The target is small ribosomal subunit protein bS6 from the Patescibacteria group.

Target sequence: MAKEKWTYRLIFELDPSFKTEDCESVFDGIKFFGKGFGITFDKPESMGTKELAYEINGFNRAGFWVMRFLLDKKKSFDAFNVFLNREKKIIRYLILKI

Starting nanobody, numbered sequentially: EVQLVESGGGLVQAGGSLRLSCAASGSTVSDSFVGWYRQAPGKQRVVVASILTESIINYSNSVKGRFTISRDNAKNTVYLQMNSLKPEDTAVYYCWLFTTDSRLYWGQGTQVTVSS

Backbone model:
């Protein structure tokens, strides 16, 4: 049977100097707004601190994080993007369909 | 300190209507994402409705067409108009506010009981 859902990765970049509280604030916002749109995110996983190919908002390095999620094929996450775009602690993010 | 105080809950018969209010202090609702969650006995707190922007308002499928979320920025208050109430809507209703500095605040909740 065809799957009803697609699997995605949310990759996002944070200030590499953030303490746990700052990172958790971002994770909590992602989970809260995701849940509001029927999205359940897996636990955040660190990909470590990496150098950026070019400077973004004064950062040459960033802490890279991944959170996986499932979403119905017909659903949009445009409203969830409103939250992501407003979150000043996120340097950059990318959502990839797997 | 941000505080949210819900009111307007109570006992109502099925098919009836209630209007919930959430008065905010210590922050402004116009600058924030706002919404409502509810928690039925023995269940997890689940989404009801939210306002993210003037044009992005979300409802859970179970309440679409029956409930309307709104806000009055002059009164710094969020509302939930609940029409065509069903026993399944019985729950404690919580408002929430997500500020521009990315902090989430919850109210204490107001009980809504819908009898047959």
């Amino acid at each position: 049977m065809a799957k009803e859902k697609w699997t995605y990765r949310l990759i996002f970049e944070l200030d590499p100097s953030f303490k746990t509280e700052d990172c958790e604030s971002v994770f909590d916002g992602i989970k809260f707004f995701g849940k509001g749109f029927g999205i359940t995110f897996d636990k955040p996983e660190s990909m470590g601190t990496k150098e950026l190919a070019y400077e973004i908002n004064g950062f040459n390095r960033a802490g890279f994080w991944v959170m996986r999620f499932l979403l119905d094929k017909k659903k949009s996450f445009d409203a969830f993007n409103v939250f992501l775009n407003r979150e000043k602690k996120i340097i950059r993010y990318l959502i990839l369909k797997i | 300190e941000v505080q949210l105080v819900e009111s307007g809950g109570g006992l109502v018969q099925a098919g009836g209507s209630l209007r919930l209010s959430c008065a905010a202090s210590g922050s402004t609702v116009s600058d924030s994402f706002v919404g409502w969650y509810r928690q039925a006995p023995g269940k997890q707190r689940v989404v009801v409705a939210s306002i993210l922007t003037e044009s992005i308002i979300n409802y859970s499928n179970s309440v679409k067409g029956r409930f309307t979320i709104s806000r009055d920025n002059a009164k710094n208050t969020v509302y939930l108009q609940m029409n065509s109430l069903k026993p399944e809507d019985t729950a404690v209703y919580y408002c929430w506010l997500f500020t521009t500095d990315s902090r989430l605040y919850w109210g204490q909740g107001t009980q809504v009981t819908v009898s047959s």

All structures and binding effects here are computed, not measured, and may be mistaken.

## Round 1: I56F/F98Y

Next to the starting design, the I56F/F98Y variant is predicted to bind about equally well. In CDR2, Phe56 adds target Val82 to isoleucine's contact with Ala79. In CDR3, Tyr98 still lies against target Phe33 and Phe83, reaches Gly29, and hydrogen-bonds to Glu87. However, the backbones of binder residues 98 and 99 release target Arg86, so gains and losses may cancel. Neither replacement is kept.

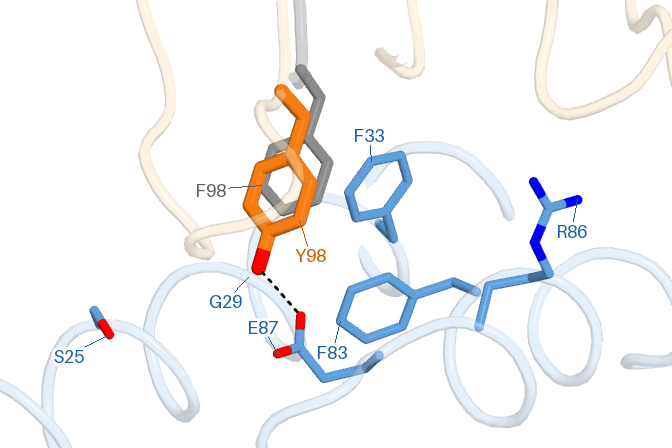
F98Y near target Gly29, Phe33, Phe83 and Glu87, with the old side chain gray, the new one orange and target residues blue. These views use one predicted model apiece and draw its polar contacts as dashes; the text counts only contacts that most of the models share.

## Round 2: T99A/S102A

With T99A/S102A in CDR3, predicted binding declines sharply, and no reliable complex emerges. Binder Thr99 bonds to target Arg86 through its backbone, which alanine retains. Alanine cannot, however, supply the hydroxyl that suits Ser102 to bonding with target Glu87, a plausible cost.

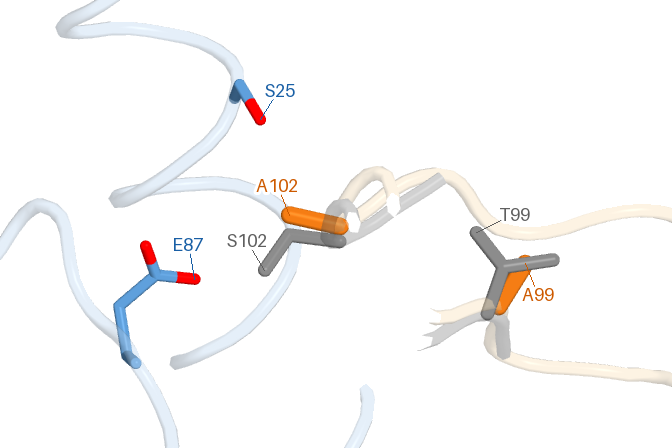
T99A/S102A overlaid on the earlier pose, near target Ser25 and Glu87.

## Round 3: L52F/R103S

The L52F/R103S variant is predicted to be an impaired binder, and its placement is uncertain. Leu52 in CDR2 rests against target Phe37 and Ala79, where a rigid ring may fit poorly. Binder Arg103 has no persistent target contact, so any effect of replacing it goes unexplained.

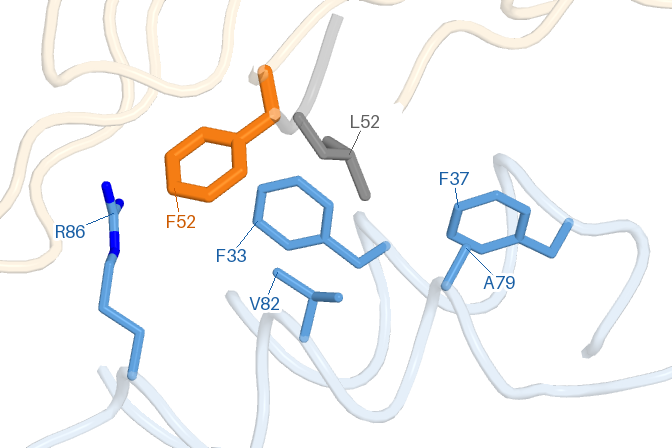
L52F overlaid on the earlier pose, near target Phe37, Ala79 and Val82.

## Round 4: F33R/L104G

Modeling suggests that F33R/L104G greatly loosens binding, leaving no dependable pose. The binder's Phe33, in CDR1, meets the target's Phe33, Val82, Phe83 and Arg86, while binder Leu104 covers target Phe32. Arginine brings positive charge to a largely nonpolar patch beside another arginine, and glycine removes a hydrophobic side chain. Either could be costly.

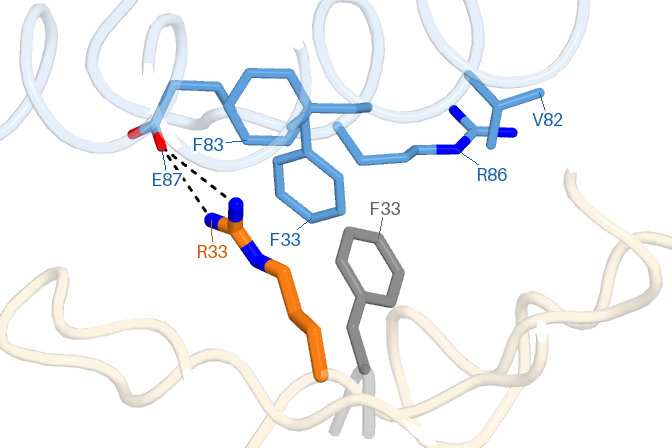
F33R near target Phe33, Val82, Phe83 and Arg86.

## Round 5: L52D/F98S

Predicted affinity following L52D/F98S turns out much lower, with no trustworthy pose. Binder Leu52 covers target Phe37 and Ala79, and binder Phe98 covers target Phe33 and Phe83. Small polar side chains probably shield these greasy surfaces poorly, and aspartate is expensive to bury.

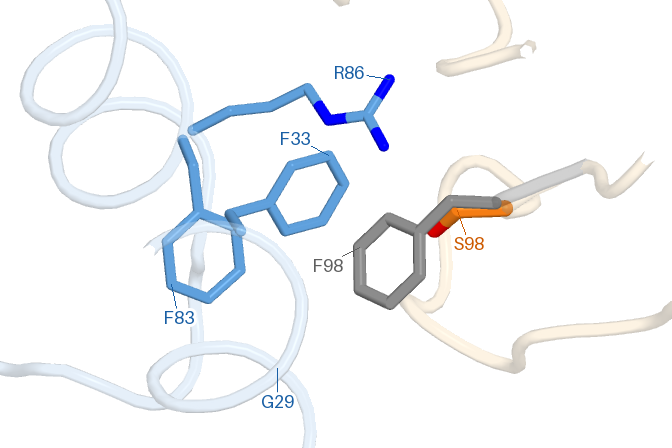
F98S overlaid on the earlier pose, near target Phe33, Phe83 and Arg86.

## Round 6: S32T/F98S

Next to the best design so far, still the starting one, S32T/F98S is predicted to bind far worse and cannot be placed reliably. Binder Ser32 only grazes target Arg86, and threonine is a modest change. Losing the ring at binder position 98, as in round 5, is the likelier cause.

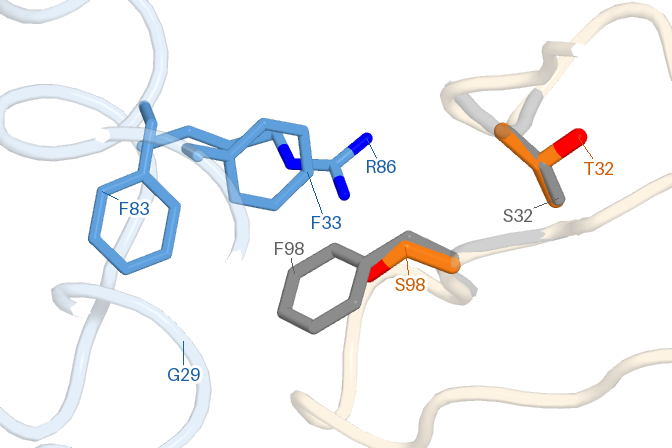
S32T/F98S overlaid on the earlier pose, near target Phe33, Phe83 and Arg86.

## Round 7: F33Y/R103P

The binder receives F33Y/R103P, and predicted binding falls steeply, without a credible pose. Tyrosine adds a hydroxyl where the binder's ring meets target Phe33, Val82 and Phe83, possibly with no partner to satisfy it. Proline replaces a residue lacking stable target contacts, but could distort CDR3.

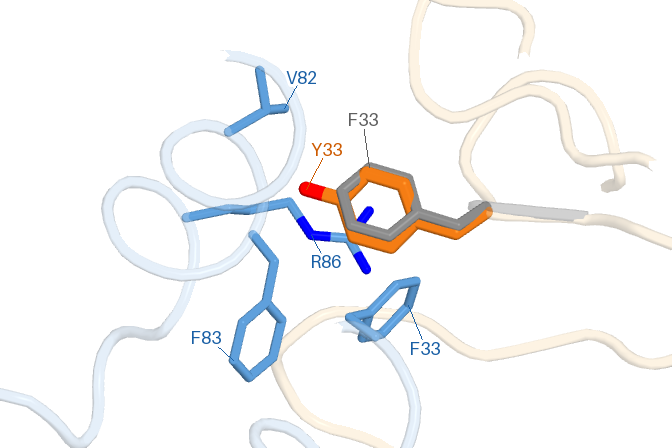
F33Y overlaid on the earlier pose, near target Phe33, Val82, Phe83 and Arg86.

## Round 8: F98N/T99Y/S102K

For F98N/T99Y/S102K, the computed verdict is a severely impaired binder of uncertain placement. Asn98 gives up the ring facing target Phe33 and Phe83, Tyr99 adds bulk where the backbone bonds to target Arg86, and Lys102 displaces the serine bonded to target Glu87. Their effects cannot be separated.

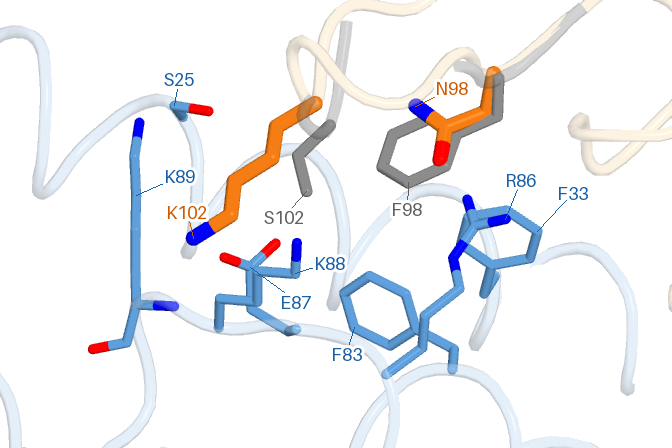
F98N/S102K overlaid on the earlier pose, near target Phe33, Phe83, Glu87 and Lys89.

## Round 9: F98L/R103K

The model suggests that F98L/R103K loosens binding, and it settles on no clear pose. Lysine preserves the charge of binder Arg103, which has no lasting target contact. Leu98 remains hydrophobic but lacks a flat ring, hinting that target Phe33 and Phe83 prefer an aromatic partner.

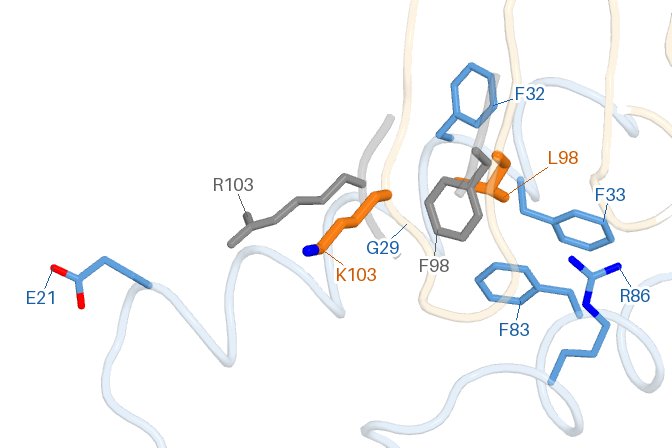
F98L/R103K with target Glu21, Phe32, Phe33 and Phe83.

## Round 10: F33I/F98Y

Predicted affinity following F33I/F98Y turns out higher. Binder Ile33 keeps target Phe33 and Arg86 but gives up Val82 and Phe83. Binder Tyr98 again spans target Gly29, Phe33 and Phe83 and bonds to Glu87. Binder Ser102 gains target Lys89, although the backbone bonds from binder residues 98 and 99 to Arg86 disappear.

Since F98Y brings no net gain alongside I56F, the smaller isoleucine may help accommodate the tyrosine, though neither is tested alone. Both replacements are carried forward.

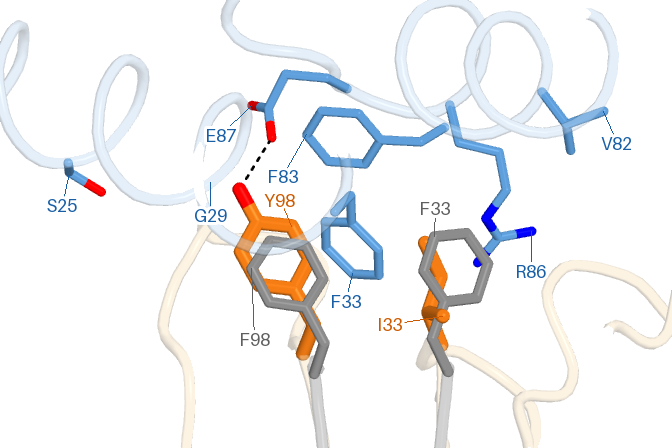
F33I/F98Y near target Gly29, Phe33, Phe83, Arg86 and Glu87.

## Round 11: S32W/T53S/I56L

Next to the new best design so far, S32W/T53S/I56L is predicted to bind much worse, with no dependable pose. Binder Ser32 and Thr53 only brush target Arg86, and binder Ile56 now leans on target Val82. Tryptophan may crowd the interface edge, while the other replacements alter the fit near Val82.

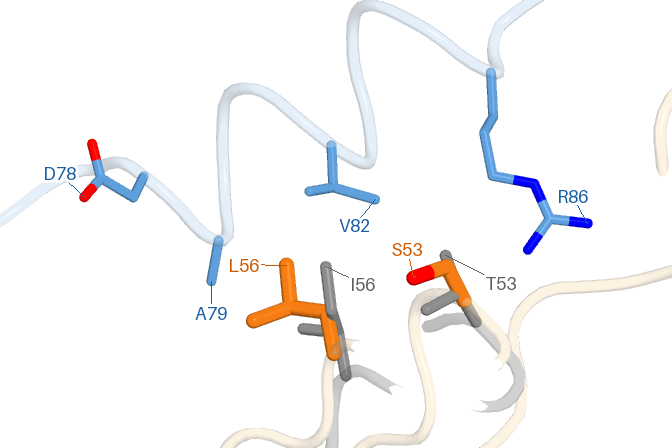
T53S/I56L near target Ala79, Val82 and Arg86.

## Round 12: I56F/D101S

With I56F/D101S, the predicted outcome for binding is an improvement. Binder Phe56 covers both Ala79 and Val82 on a target helix, where isoleucine reaches only Val82. Binder Asp101 merely skims target Lys89, whereas Ser101 forms a backbone hydrogen bond to it. Binder Leu52 also gains target Phe83. Broader nonpolar coverage and a better-seated loop may both contribute, and both replacements are kept.

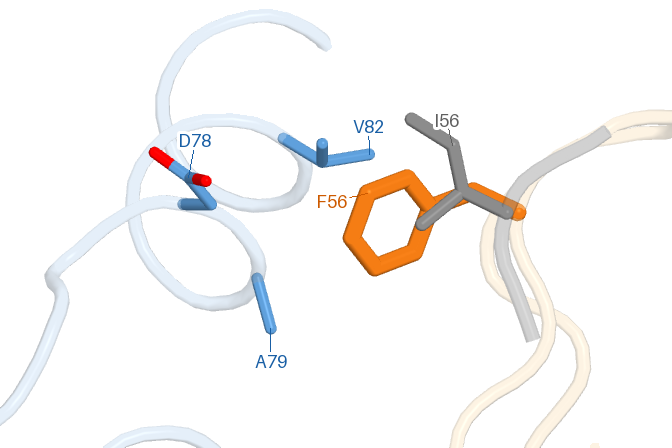
I56F near target Asp78, Ala79 and Val82.

## Round 13: I33Y/S102H

The I33Y/S102H variant is predicted to be a greatly impaired binder. Binder Tyr33 leaves target Arg86 for Phe32 and Phe37, and bonds to the backbone of target Phe33. Binder His102 keeps the bond to target Glu87 but loses Lys89. CDR2 gains contacts, yet binder Asp31 releases Arg86, and binder Trp96 and Tyr98 both lose target Phe33. The larger residue at 33 may displace these rings.

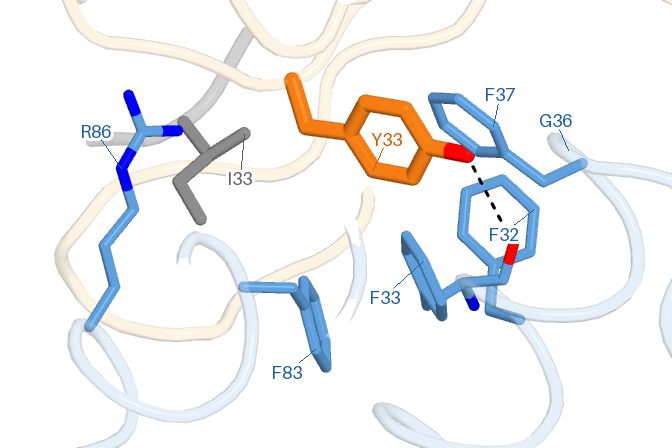
I33Y near target Phe32, Phe33, Phe37 and Arg86.

## Round 14: I33F/Y98R

Modeling suggests that I33F/Y98R loosens binding considerably. Binder Arg98 forms a salt bridge with target Glu87 and bonds to the backbone of target Ser25, but abandons target Phe33 and Phe83. The restored phenylalanine at binder position 33 touches both, yet loses target Arg86. Binder Asp31, Trp96 and Ser101 lose their respective holds on target Arg86, Phe33 and Lys89. The salt bridge apparently cannot repay these losses.

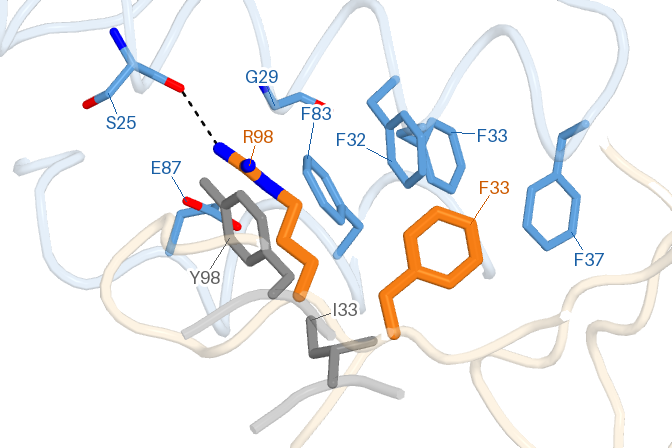
I33F/Y98R near target Ser25, Phe33, Phe83 and Glu87.

## Round 15: S32W/L52R

Predicted affinity following S32W/L52R is far lower, and the pose is unresolved. Binder Leu52 now nestles among target Phe37, Val82 and Phe83, with its backbone bonded to Arg86. Arginine would put charge into that hydrophobic site. Binder Trp32, also present in round 11, may obstruct the area serine leaves open beside Arg86.

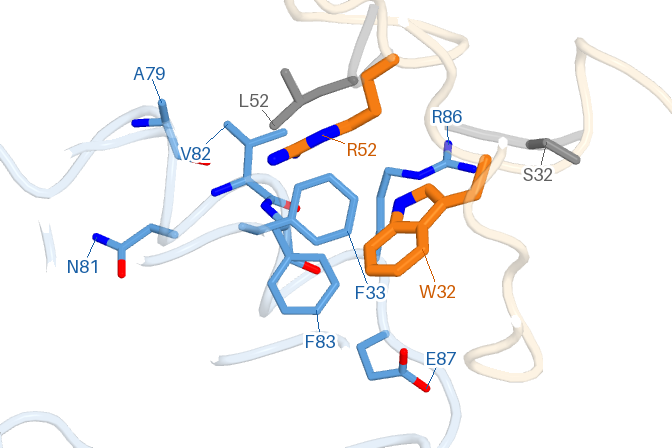
S32W/L52R overlaid on the earlier pose, near target Val82, Phe83 and Arg86.

## Round 16: F56Y/N58T/W96Y

Next to the best design so far, F56Y/N58T/W96Y is predicted to bind better. Binder Tyr56 retains target Ala79 and Val82, and binder Tyr96 retains target Phe32 and Phe33. Thr58 in CDR2 touches target Phe37 more lightly than asparagine does. Binder Leu52 trades target Phe83 for Phe33 and Ala79. Subtle repacking may help, but the contacts give no clear explanation. All three replacements are carried forward.

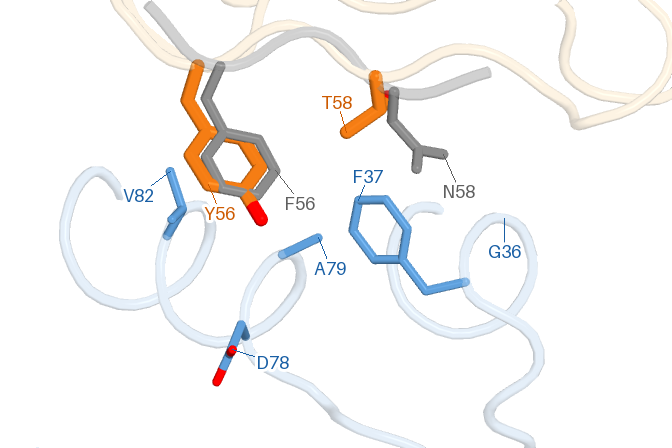
F56Y/N58T near target Phe37, Ala79 and Val82.

## Round 17: Y96R/S102D

The binder receives Y96R/S102D, and predicted binding drops heavily, with no reliable complex. Arg96 substitutes a charge for the ring against target Phe32 and Phe33. Binder Ser102 sits between target Ser25 and Lys89 while bonding to Glu87, which would probably repel aspartate.

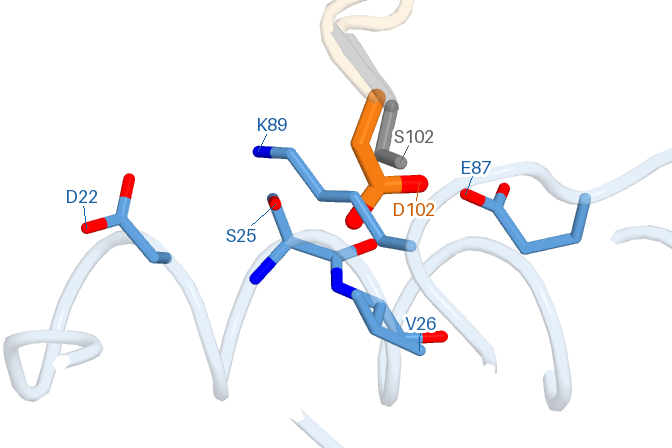
S102D overlaid on the earlier pose, near target Ser25, Glu87 and Lys89.

## Round 18: Y56I/S102K

For Y56I/S102K, the computed verdict is a much weaker binder without a convincing pose. Ile56 removes the ring over target Ala79 and Val82, although earlier designs tolerate isoleucine there. Lys102 could in principle pair with target Glu87, but may be too long for serine's niche and repelled by target Lys89.

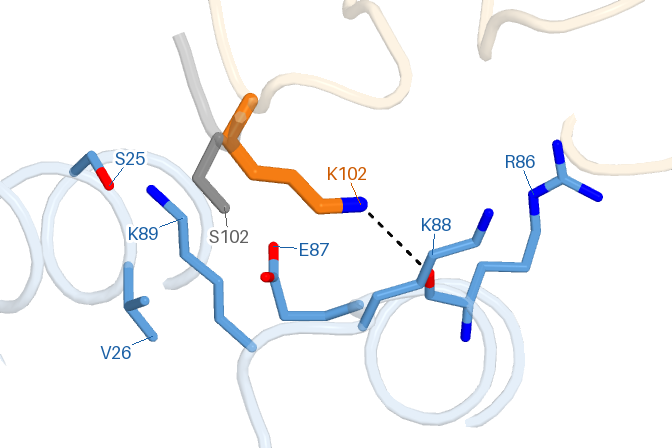
S102K overlaid on the earlier pose, near target Ser25, Glu87 and Lys89.

## Round 19: Y56L/S102R

The model suggests that Y56L/S102R greatly loosens binding and leaves the pose uncertain. Leu56 likewise offers target Ala79 and Val82 no ring, while Arg102 brings bulk and positive charge beside target Lys89. Either may be responsible, and neither is kept.

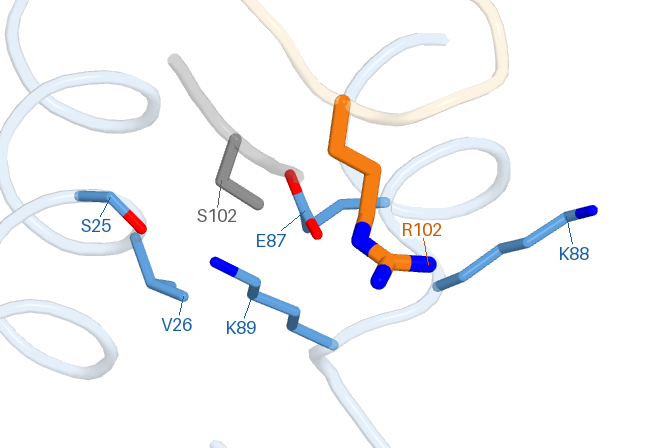
S102R overlaid on the earlier pose, near target Ser25, Glu87 and Lys89.

## What the target favors

The best design overall comes from round 16 and carries F33I/I56Y/N58T/W96Y/F98Y/D101S. It has a confidently modeled interface and is predicted to bind far better than the starting nanobody.

Final sequence: EVQLVESGGGLVQAGGSLRLSCAASGSTVSDSIVGWYRQAPGKQRVVVASILTESYITYSNSVKGRFTISRDNAKNTVYLQMNSLKPEDTAVYYCYLYTTSSRLYWGQGTQVTVSS

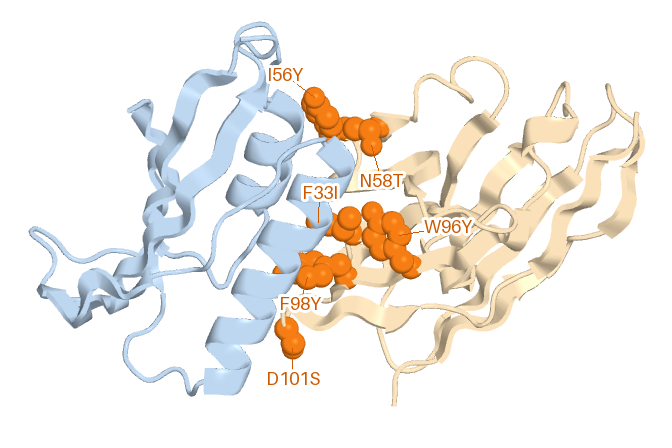
The final complex, with the target pale blue, the binder pale orange and side chains that differ from the start as orange spheres.

The predictions favor nonpolar coverage of the target's helical face. Binder positions 96 and 98 suit aromatic rings: Tyr96 meets target Phe32 and Phe33, while Tyr98 meets target Phe33 and Phe83 and bonds to Glu87. Beside them, the favored binder has compact hydrophobic residues, Ile33 and Leu52, and a ring at 56 over target Ala79 and Val82. Binder Tyr37, Leu104 and Trp106 surround target Phe32, and binder Val47 rests against target Gly36.

At the polar rim, the models favor small residues and hydrogen bonds. The backbones of binder Asp31, Ser32 and Leu52 hold target Arg86, that of Ser101 holds target Lys89, and Ser102 bonds to target Glu87.

Because replacements always come in groups, individual effects remain inferences. The predictions nevertheless argue against charge at binder positions 33, 52, 96 and 98, losing the ring at 98, tyrosine at 33, tryptophan at 32, and exchanging Ser102 for alanine or anything bulky or charged.